# Designing a nanobody against a HepT-like domain-containing protein

The target is a bacterial HepT-like domain-containing protein, and the sequence used may be one domain of it.

Target sequence: MLWSAGTRGYFMNKQTILEQVRWELGCLERLEYLARELYAVPEAARRPWDAAAAAKYISDMFRGLENLCKRKSRYLSEPFPEGPDSHAQILKDFLGPEGPGHTLDPEIVHRLRLYKGFRHRFIHGYGFELDWEVVEEPLRLLPETIDALRVTWNLWLDSLP

The site is largely helical. One stretch of the target contributes R22, E29 and R36, and another runs from P143 to D158, with the nonpolar V151 and L155 set among charged and polar side chains.

The binder is a 118-residue nanobody, numbered sequentially along its chain and not by an antibody scheme.

Starting sequence: QVKLEESGGGLVQAGGSLRLSCAASGRTSNIYAMGWFRQTPGKERELVAAIALRTGYTHYADSVKGRFTISRDNAKSTVYLQMNSLKPEDTAVYYCAARQSGGSSSYWGPGTQVTVSS

This is the structural model for those sequences.
């Protein structure tokens, strides 16, 4: 048995969680900008690897959400899902009645579930197997989805005592 | 530096409508979202509605969904709250708020009173 951080709680103070959440939201803001720029590229100028870039942005959005959920769990001293199916449980907890996302519109909820599945597809597939038609709509919807997350997480920060 | 100024509050009968306006001035280019909060005496401020300025994404409190509509006029740096089917429970001071990109800062207006008589 090792003496470790697990035997003394590592509670984040409020200033630390504010900084960490705002940093992650800043990363999502940059990702939103990149998604809009990529989607605006005319079809005639589209490069063979643009579908892979779109898929990367979608995957990075979902990773950003999971990072936010992890920081929340650490701040509240709550267990955080680990292991092979943790992605599904993290999203379920985020959208659940106690999660920051419980008030999200059903359309945003639907998109988040699709994006989770899209991330799994990248882990197991080659980037050159992606056609623009597969990523076009998820990419088009990504900026609004990111804005929904930014609003949601800022409201969660406002709720902290 | 951003300054927010609300207008459009007042007294209205239940079932009536009001439209609030919030004009932003100063360095508005880095504001990513604006919204409305309300407060009744003895209670904490609660969110009413928010709008993301670039994408137009809107968020509403459950208590106002279907009755209130938030919108933006990009040319005037102004957001509006159209309040329909007003109830006495909607009586509060309504505050406009703005949030900056990448920052921690929120800006608040001075507030406008809305009173809904039964």
């Amino acid at each position: 048995m090792l003496w470790s951080a697990g035997t003394r709680g590592y509670f984040m103070n409020k200033q630390t969680i504010l900084e960490q959440v705002r940093w992650e939201l800043g990363c999502l803001e940059r990702l939103e900008y990149l998604a809009r720029e990529l989607y605006a590229v005319p079809e005639a100028a589209r490069r063979p690897w643009d579908a892979a870039a779109a898929a990367k942005y979608i995957s990075d959005m979902f990773r950003g959400l999971e990072n936010l959920c992890k920081r929340k769990s650490r701040y509240l001293s709550e267990p955080f899902p680990e292991g092979p199916d943790s992605h599904a449980q993290i999203l379920k907890d985020f959208l659940g009645p106690e999660g920051p996302g419980h008030t999200l519109d059903p359309e945003i909820v639907h998109r988040l579930r699709l994006y989770k599945g899209f991330r799994h597809r990248f882990i197991h597939g080659y980037g050159f197997e992606l056609d623009w038609e597969v990523v076009e709509e998820p990419l088009r919807l990504l900026p609004e989805t990111i804005d929904a997350l930014r609003v949601t997480w800022n409201l969660w920060l406002d709720s902290l005592p | 530096q951003v300054k927010l100024e609300e207008s459009g509050g007042g007294l209205v009968q239940a079932g009536g409508s009001l439209r609030l306006s919030c004009a932003a001035s100063g360095r508005t280019s880095n504001i990513y979202a604006m919204g409305w909060f309300r407060q009744t005496p003895g209670k904490e401020r609660e969110l009413v509605a928010a709008i993301a300025l670039r994408t137009g994404y809107t968020h509403y409190a459950d208590s106002v969904k279907g009755r209130f509509t938030i919108s933006r006029d990009n040319a005037k740096s102004t957001v509006y709250l159209q309040m329909n089917s007003l109830k006495p429970e909607d009586t509060a001071v309504y505050y406009c708020a703005a949030r900056q990109s990448g920052g921690s800062s929120s800006y608040w207006g001075p507030g406008t009173q809305v009173t809904v008589s039964s």

All structures and outcomes here are computed, not measured. Each variant is built on and compared with the template, meaning the best design up to that point.

## 1. Y32K

Y32K, in CDR1, ranks far worse than the starting design. The binder's tyrosine lies against target R150 and hydrogen-bonds to N154, whereas the lysine variant has no reliable predicted placement. Lysine gives up the flat ring and brings a positive charge near an arginine, and either change could be responsible.

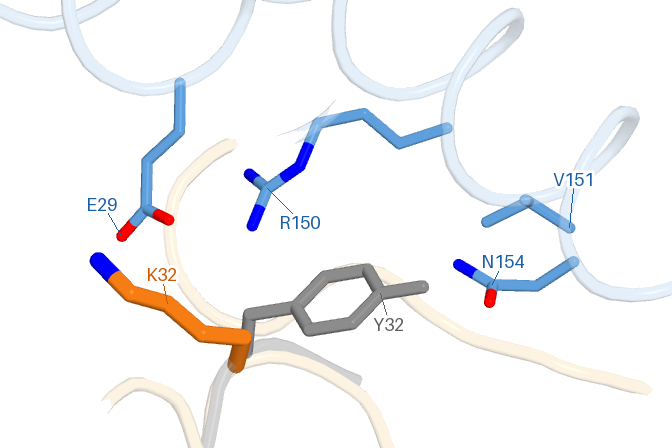
Y32K beside target E29, R150, V151 and N154, with the old side chain gray, the new one orange and target residues blue. In every panel, a dashed line is a polar contact in that particular model; some don't hold up in repeat predictions, and the text doesn't count them.

## 2. R54S

The CDR2 mutation R54S also ranks far worse. Binder R54 rests against target R36, an apparently awkward pairing of like charges, yet with serine the model cannot settle on a complex. Arginines can stack despite their charge, so the contact may be worth more than the repulsion costs.

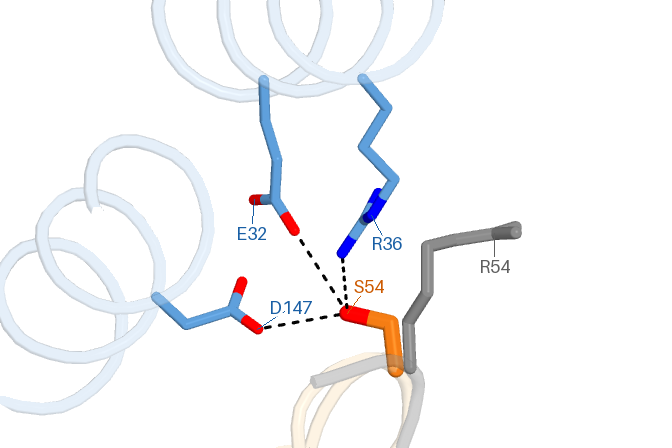
R54S with target E32, R36 and D147.

## 3. Y32D

With Y32D, the design ranks far worse. Aspartate could in principle pair with target R150, but no dependable arrangement emerges. Since both charges fail here, the likelier cause is the loss of tyrosine's ability to cover R150 while reaching N154.

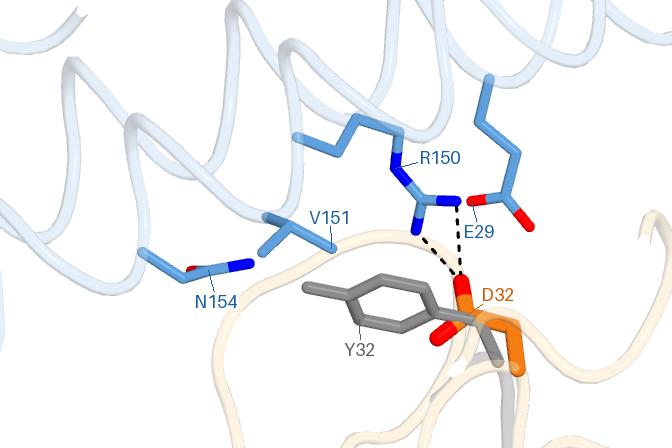
Y32D with target E29, R150, V151 and N154.

## 4. Y57F

Y57F, in CDR2, ranks far worse. The binder's tyrosine spans target I108, E144, D147, A148 and V151, and removing just its hydroxyl leaves the docking uncertain. A polar tip may suit this partly acidic patch, but the template shows no hydrogen bond from it, so the contacts do not explain the size of the drop.

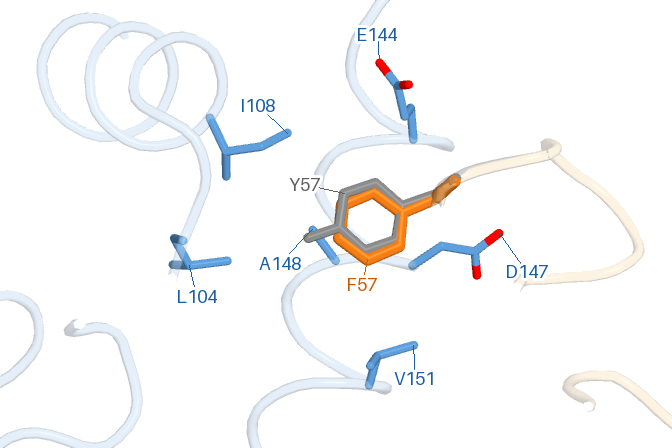
Y57F among target L104, I108, E144, D147, A148 and V151.

## 5. S104P

Changing CDR3 with S104P gives a variant that ranks far worse. Binder S104 touches target R22 and hydrogen-bonds to it through both backbone and side chain. Proline has no hydroxyl and restricts the backbone, and the variant finds no convincing position on the target. The loop may have too little other support to absorb that change.

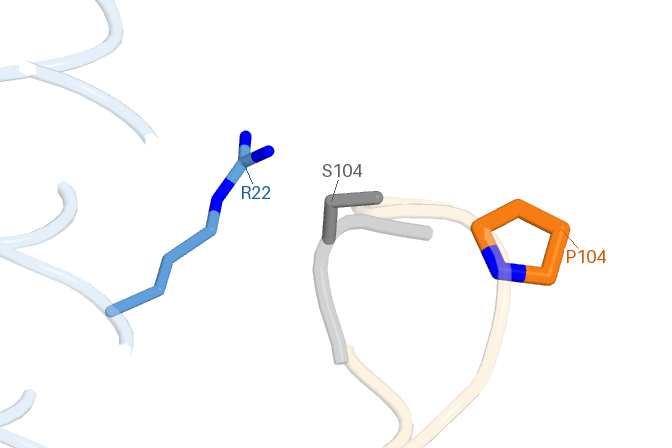
S104P next to target R22.

## 6. S104P and S106Y

Together, the CDR3 mutations S104P and S106Y rank better. Binder P104 keeps contact with target R22 but loses the serine's hydrogen bonds. Where S106 had no consistent partner, Y106 lies against target D158 and hydrogen-bonds to it. Binder H59 also gains a contact with target L155.

Comparison with variant 5 shows that Y106 rescues the proline-containing design, probably by giving the loop another anchor. Whether proline itself helps is untested. Both mutations enter the template.

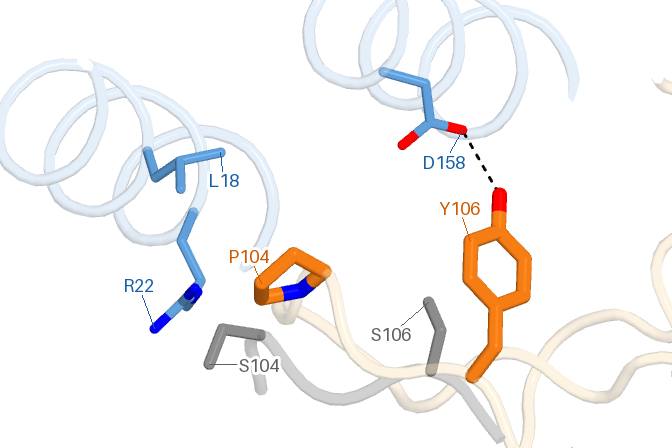
S104P and S106Y with target L18, R22 and D158.

## 7. Q100A

Q100A ranks far worse than the new template. Neither glutamine nor alanine at this CDR3 position touches the target consistently, and the only loss is a contact elsewhere, between binder Y57 and target D147. The glutamine may help shape the loop, although the contacts alone cannot account for the result.

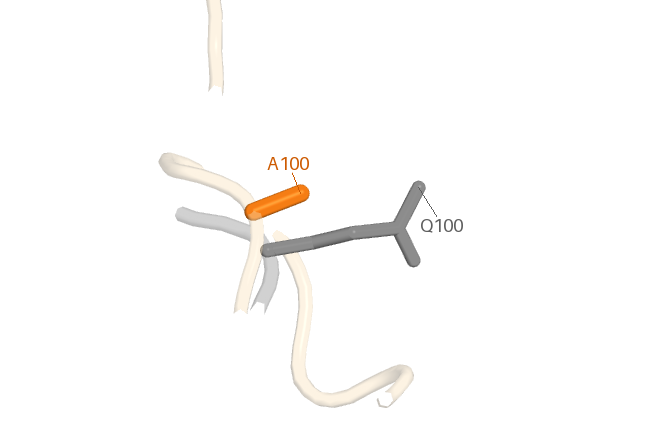
Q100A, with no target residue close enough to be drawn.

## 8. S105L

The variant carrying S105L in CDR3 ranks far worse. Binder S105 has no lasting contact to lose, yet with leucine the complex is no longer predicted with confidence. The contacts offer no explanation, though the loop may accommodate a larger side chain poorly in this template.

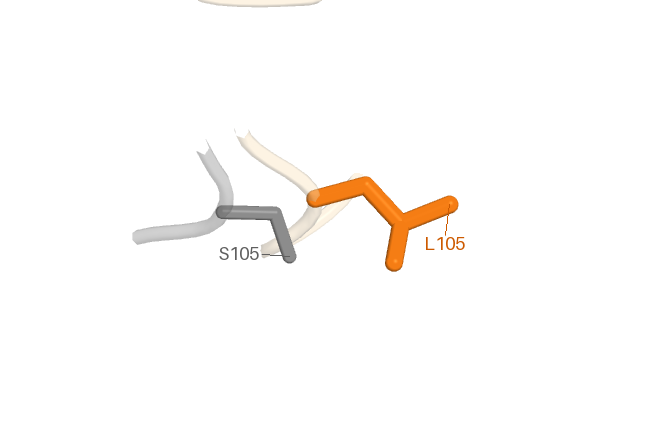
S105L, with no target residue within drawing range.

## 9. R54S

On the template containing P104 and Y106, R54S again ranks far worse. The binder's arginine still leans on target R36, and shortening it to serine again leaves the placement unresolved. The same result in two backgrounds suggests that the long side chain is useful despite the neighbouring positive charge.

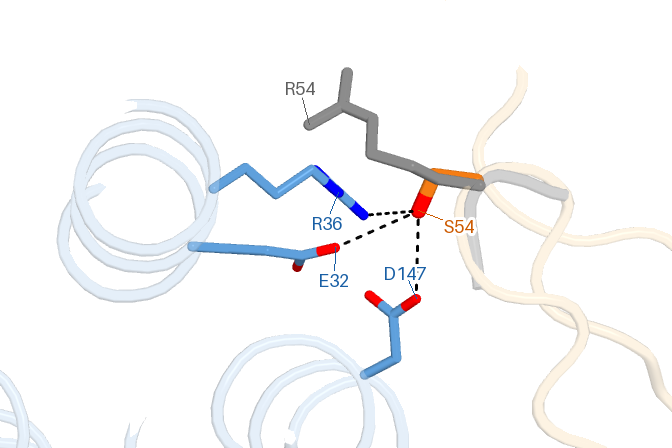
R54S near target E32, R36 and D147.

## 10. T55I

T55I, in CDR2, ranks far worse. Binder T55 nestles against target P143, E144 and D147 and hydrogen-bonds to D147. The isoleucine variant yields no trustworthy complex. It keeps threonine's branching but replaces the hydroxyl with hydrocarbon, which probably suits the two acidic neighbours poorly.

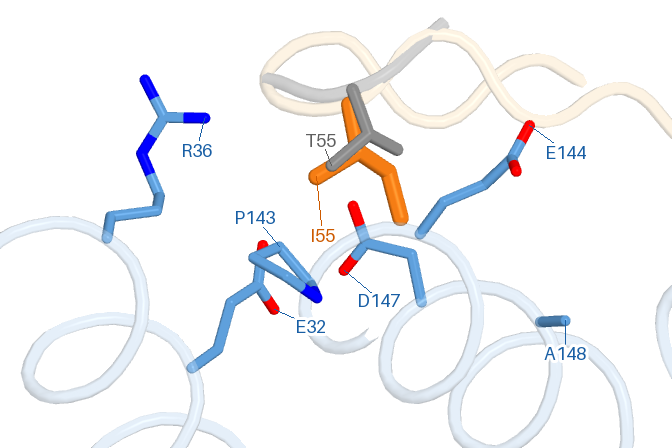
T55I with target E32, R36, P143, E144, D147 and A148.

## 11. Y57D and R99S

Combining Y57D in CDR2 with R99S in CDR3 ranks far worse, and no stable placement is predicted. The first mutation swaps the binder's broad ring for a negative charge near target E144 and D147. The second removes an arginine that touches and hydrogen-bonds to target N154 and forms a salt bridge with D158. Their effects cannot be separated.

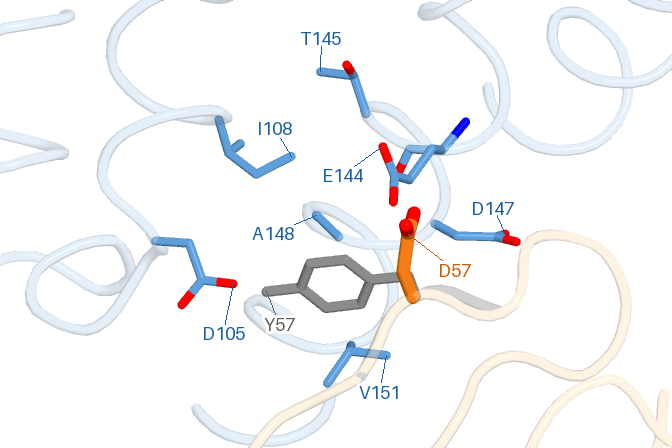
Y57D with target D105, I108, E144, T145, D147, A148 and V151.

## 12. S101Y and Y106L

The CDR3 pair S101Y and Y106L ranks far worse. In the template, binder S101 hydrogen-bonds to target E29 and Y106 to D158, while the variant's position is too uncertain to assign contacts. Tyrosine may crowd position 101, and leucine cannot supply the hydrogen bond at 106, but neither can be singled out.

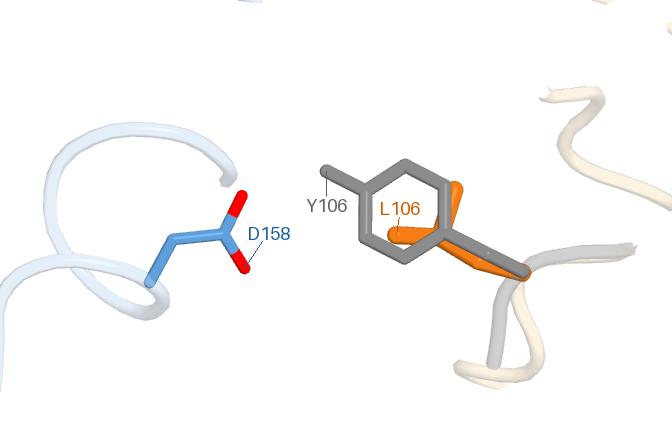
Y106L beside target D158.

## 13. R99F

R99F, in CDR3, ranks far better. Phenylalanine keeps the contact with target N154 while giving up the arginine's hydrogen bond to it and the salt bridge with D158. Binder P104 also comes to touch target L157.

An exposed salt bridge can be worth little, because water competes for both partners. A rigid ring may fit this helix face better and help seat the loop. F99 is carried forward.

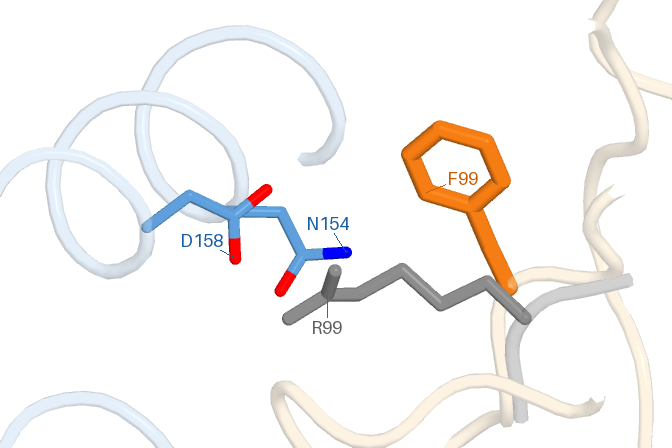
R99F with target N154 and D158.

## 14. S105L

With F99 in the template, S105L ranks better. Unlike the serine, binder L105 reaches the target, resting against L157 and D158. Elsewhere, binder R54 gains a salt bridge with target E32 and both touches and hydrogen-bonds to Y33. Binder H59 loses contact with target V151 and L155, and S101 loses its hydrogen bond to E29.

This design differs from variant 8 only by R99F, so the leucine's value depends on position 99. Phenylalanine plausibly positions the loop so that L105 can meet nonpolar surface. L105 joins the template.

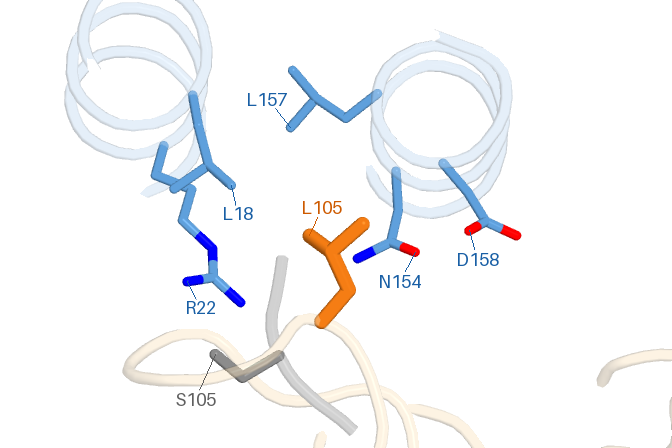
S105L with target L18, R22, N154, L157 and D158.

## 15. T55L

T55L ranks far worse, with no clear docking arrangement. Like isoleucine, leucine cannot replace the hydrogen bond from binder T55 to target D147. Two differently shaped hydrocarbons now fail here, which points toward the missing hydroxyl, although both are also bulkier than threonine.

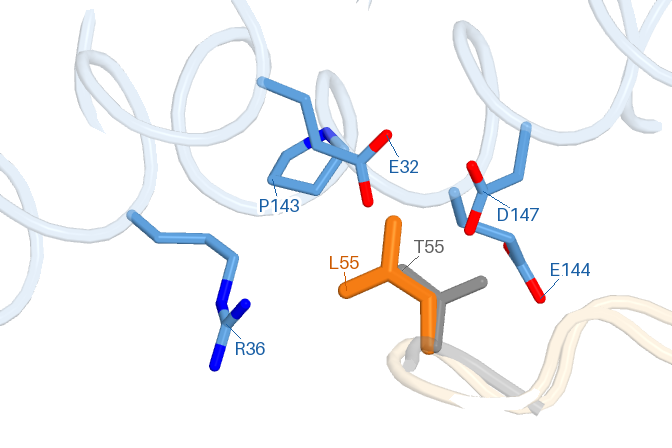
T55L with target E32, R36, P143, E144 and D147.

## 16. Y32H and L105F

A variant with Y32H in CDR1 and L105F in CDR3 ranks far worse. Binder H32 still touches target R150 but lacks the tyrosine's hydrogen bonds to the R150 backbone and to N154. F105 keeps neither of the leucine's contacts with target L157 and D158.

Binder R54 also loses target Y33, and Q100 loses a backbone hydrogen bond to R22. S101 regains target E29 and P104 meets L18, evidently without compensating. Both mutated positions lose contacts, so either could drive the decline.

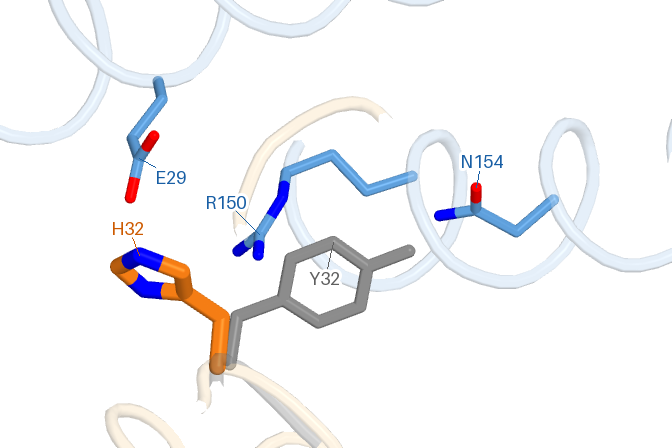
Y32H with target E29, R150 and N154.

## 17. Y32N

Y32N ranks far worse and leaves the binder without a credible placement. Asparagine can form hydrogen bonds, but it is probably too short to reproduce the tyrosine's links to target R150 and N154. Across the replacements tried here, neither charge, polarity nor a smaller ring appears to be enough.

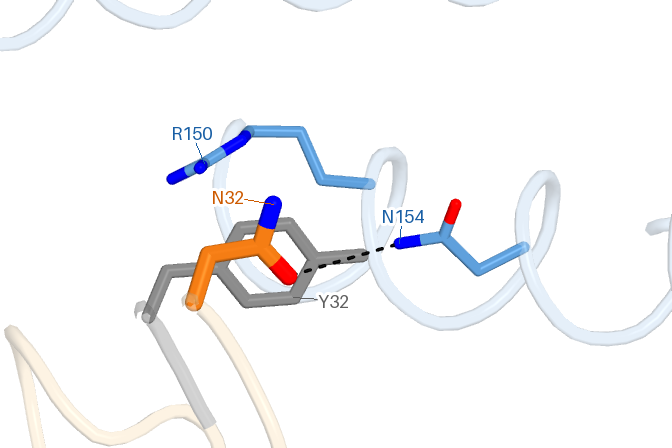
Y32N beside target R150 and N154.

## 18. T55Y

The T55Y variant ranks worse. Binder Y55 keeps contact with target P143 and E144, adds E32 and R36, and hydrogen-bonds to R36. However, it loses D147 entirely, and neighbouring binder R54 loses target Y33 and R36.

The new contacts may explain why tyrosine costs less than isoleucine or leucine, but they seem to come at R54's expense. None of the three replacements shows threonine's hydrogen bond to D147.

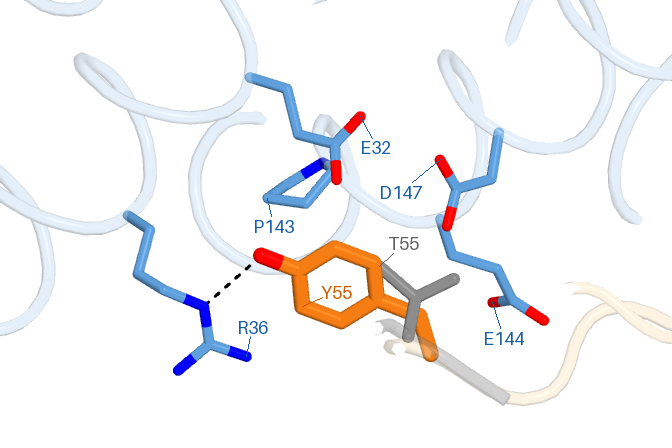
T55Y with target E32, R36, P143, E144 and D147.

## The resulting design

Variant 14 is the best overall, carrying R99F, S104P, L105 in place of serine, and S106Y, all in CDR3. It ranks far better than the starting design and has a confidently predicted interface, although actual binding is unknown.

Final sequence: QVKLEESGGGLVQAGGSLRLSCAASGRTSNIYAMGWFRQTPGKERELVAAIALRTGYTHYADSVKGRFTISRDNAKSTVYLQMNSLKPEDTAVYYCAAFQSGGPLYYWGPGTQVTVSS

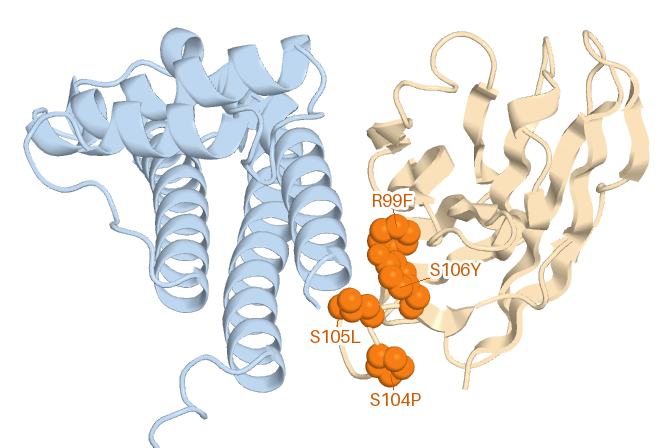
The final complex, with the target pale blue, the binder pale orange and side chains that differ from the start as orange spheres.

## What the target wants from a binder

The predictions favor keeping the binder's original CDR1 and CDR2 anchors. Y32 supplies a ring and hydrogen bonds at target R150 and N154. R54 reaches target E32, Y33 and R36, T55 offers a small hydroxyl-bearing side chain to D147, and Y57 covers I108 and the surface from E144 to V151.

In CDR3, they favor phenylalanine at 99 against target N154 and L155, leucine at 105 against L157 and D158 once F99 is present, and tyrosine at 106 to hydrogen-bond with N154 and D158. The backbones of binder Q100, G103 and P104 engage target R22. Around the edge, binder F37 and L47 meet target L155, H59 touches T103, and K65 pairs with D105, though none of these is tested by mutation.

The predictions disfavor shrinking binder Y32, R54 or Q100, enlarging T55, removing the Y57 hydroxyl, and introducing P104 without Y106. They also argue against judging by charge alone, since a like-charge contact is worth keeping here and a salt bridge is worth trading for a ring.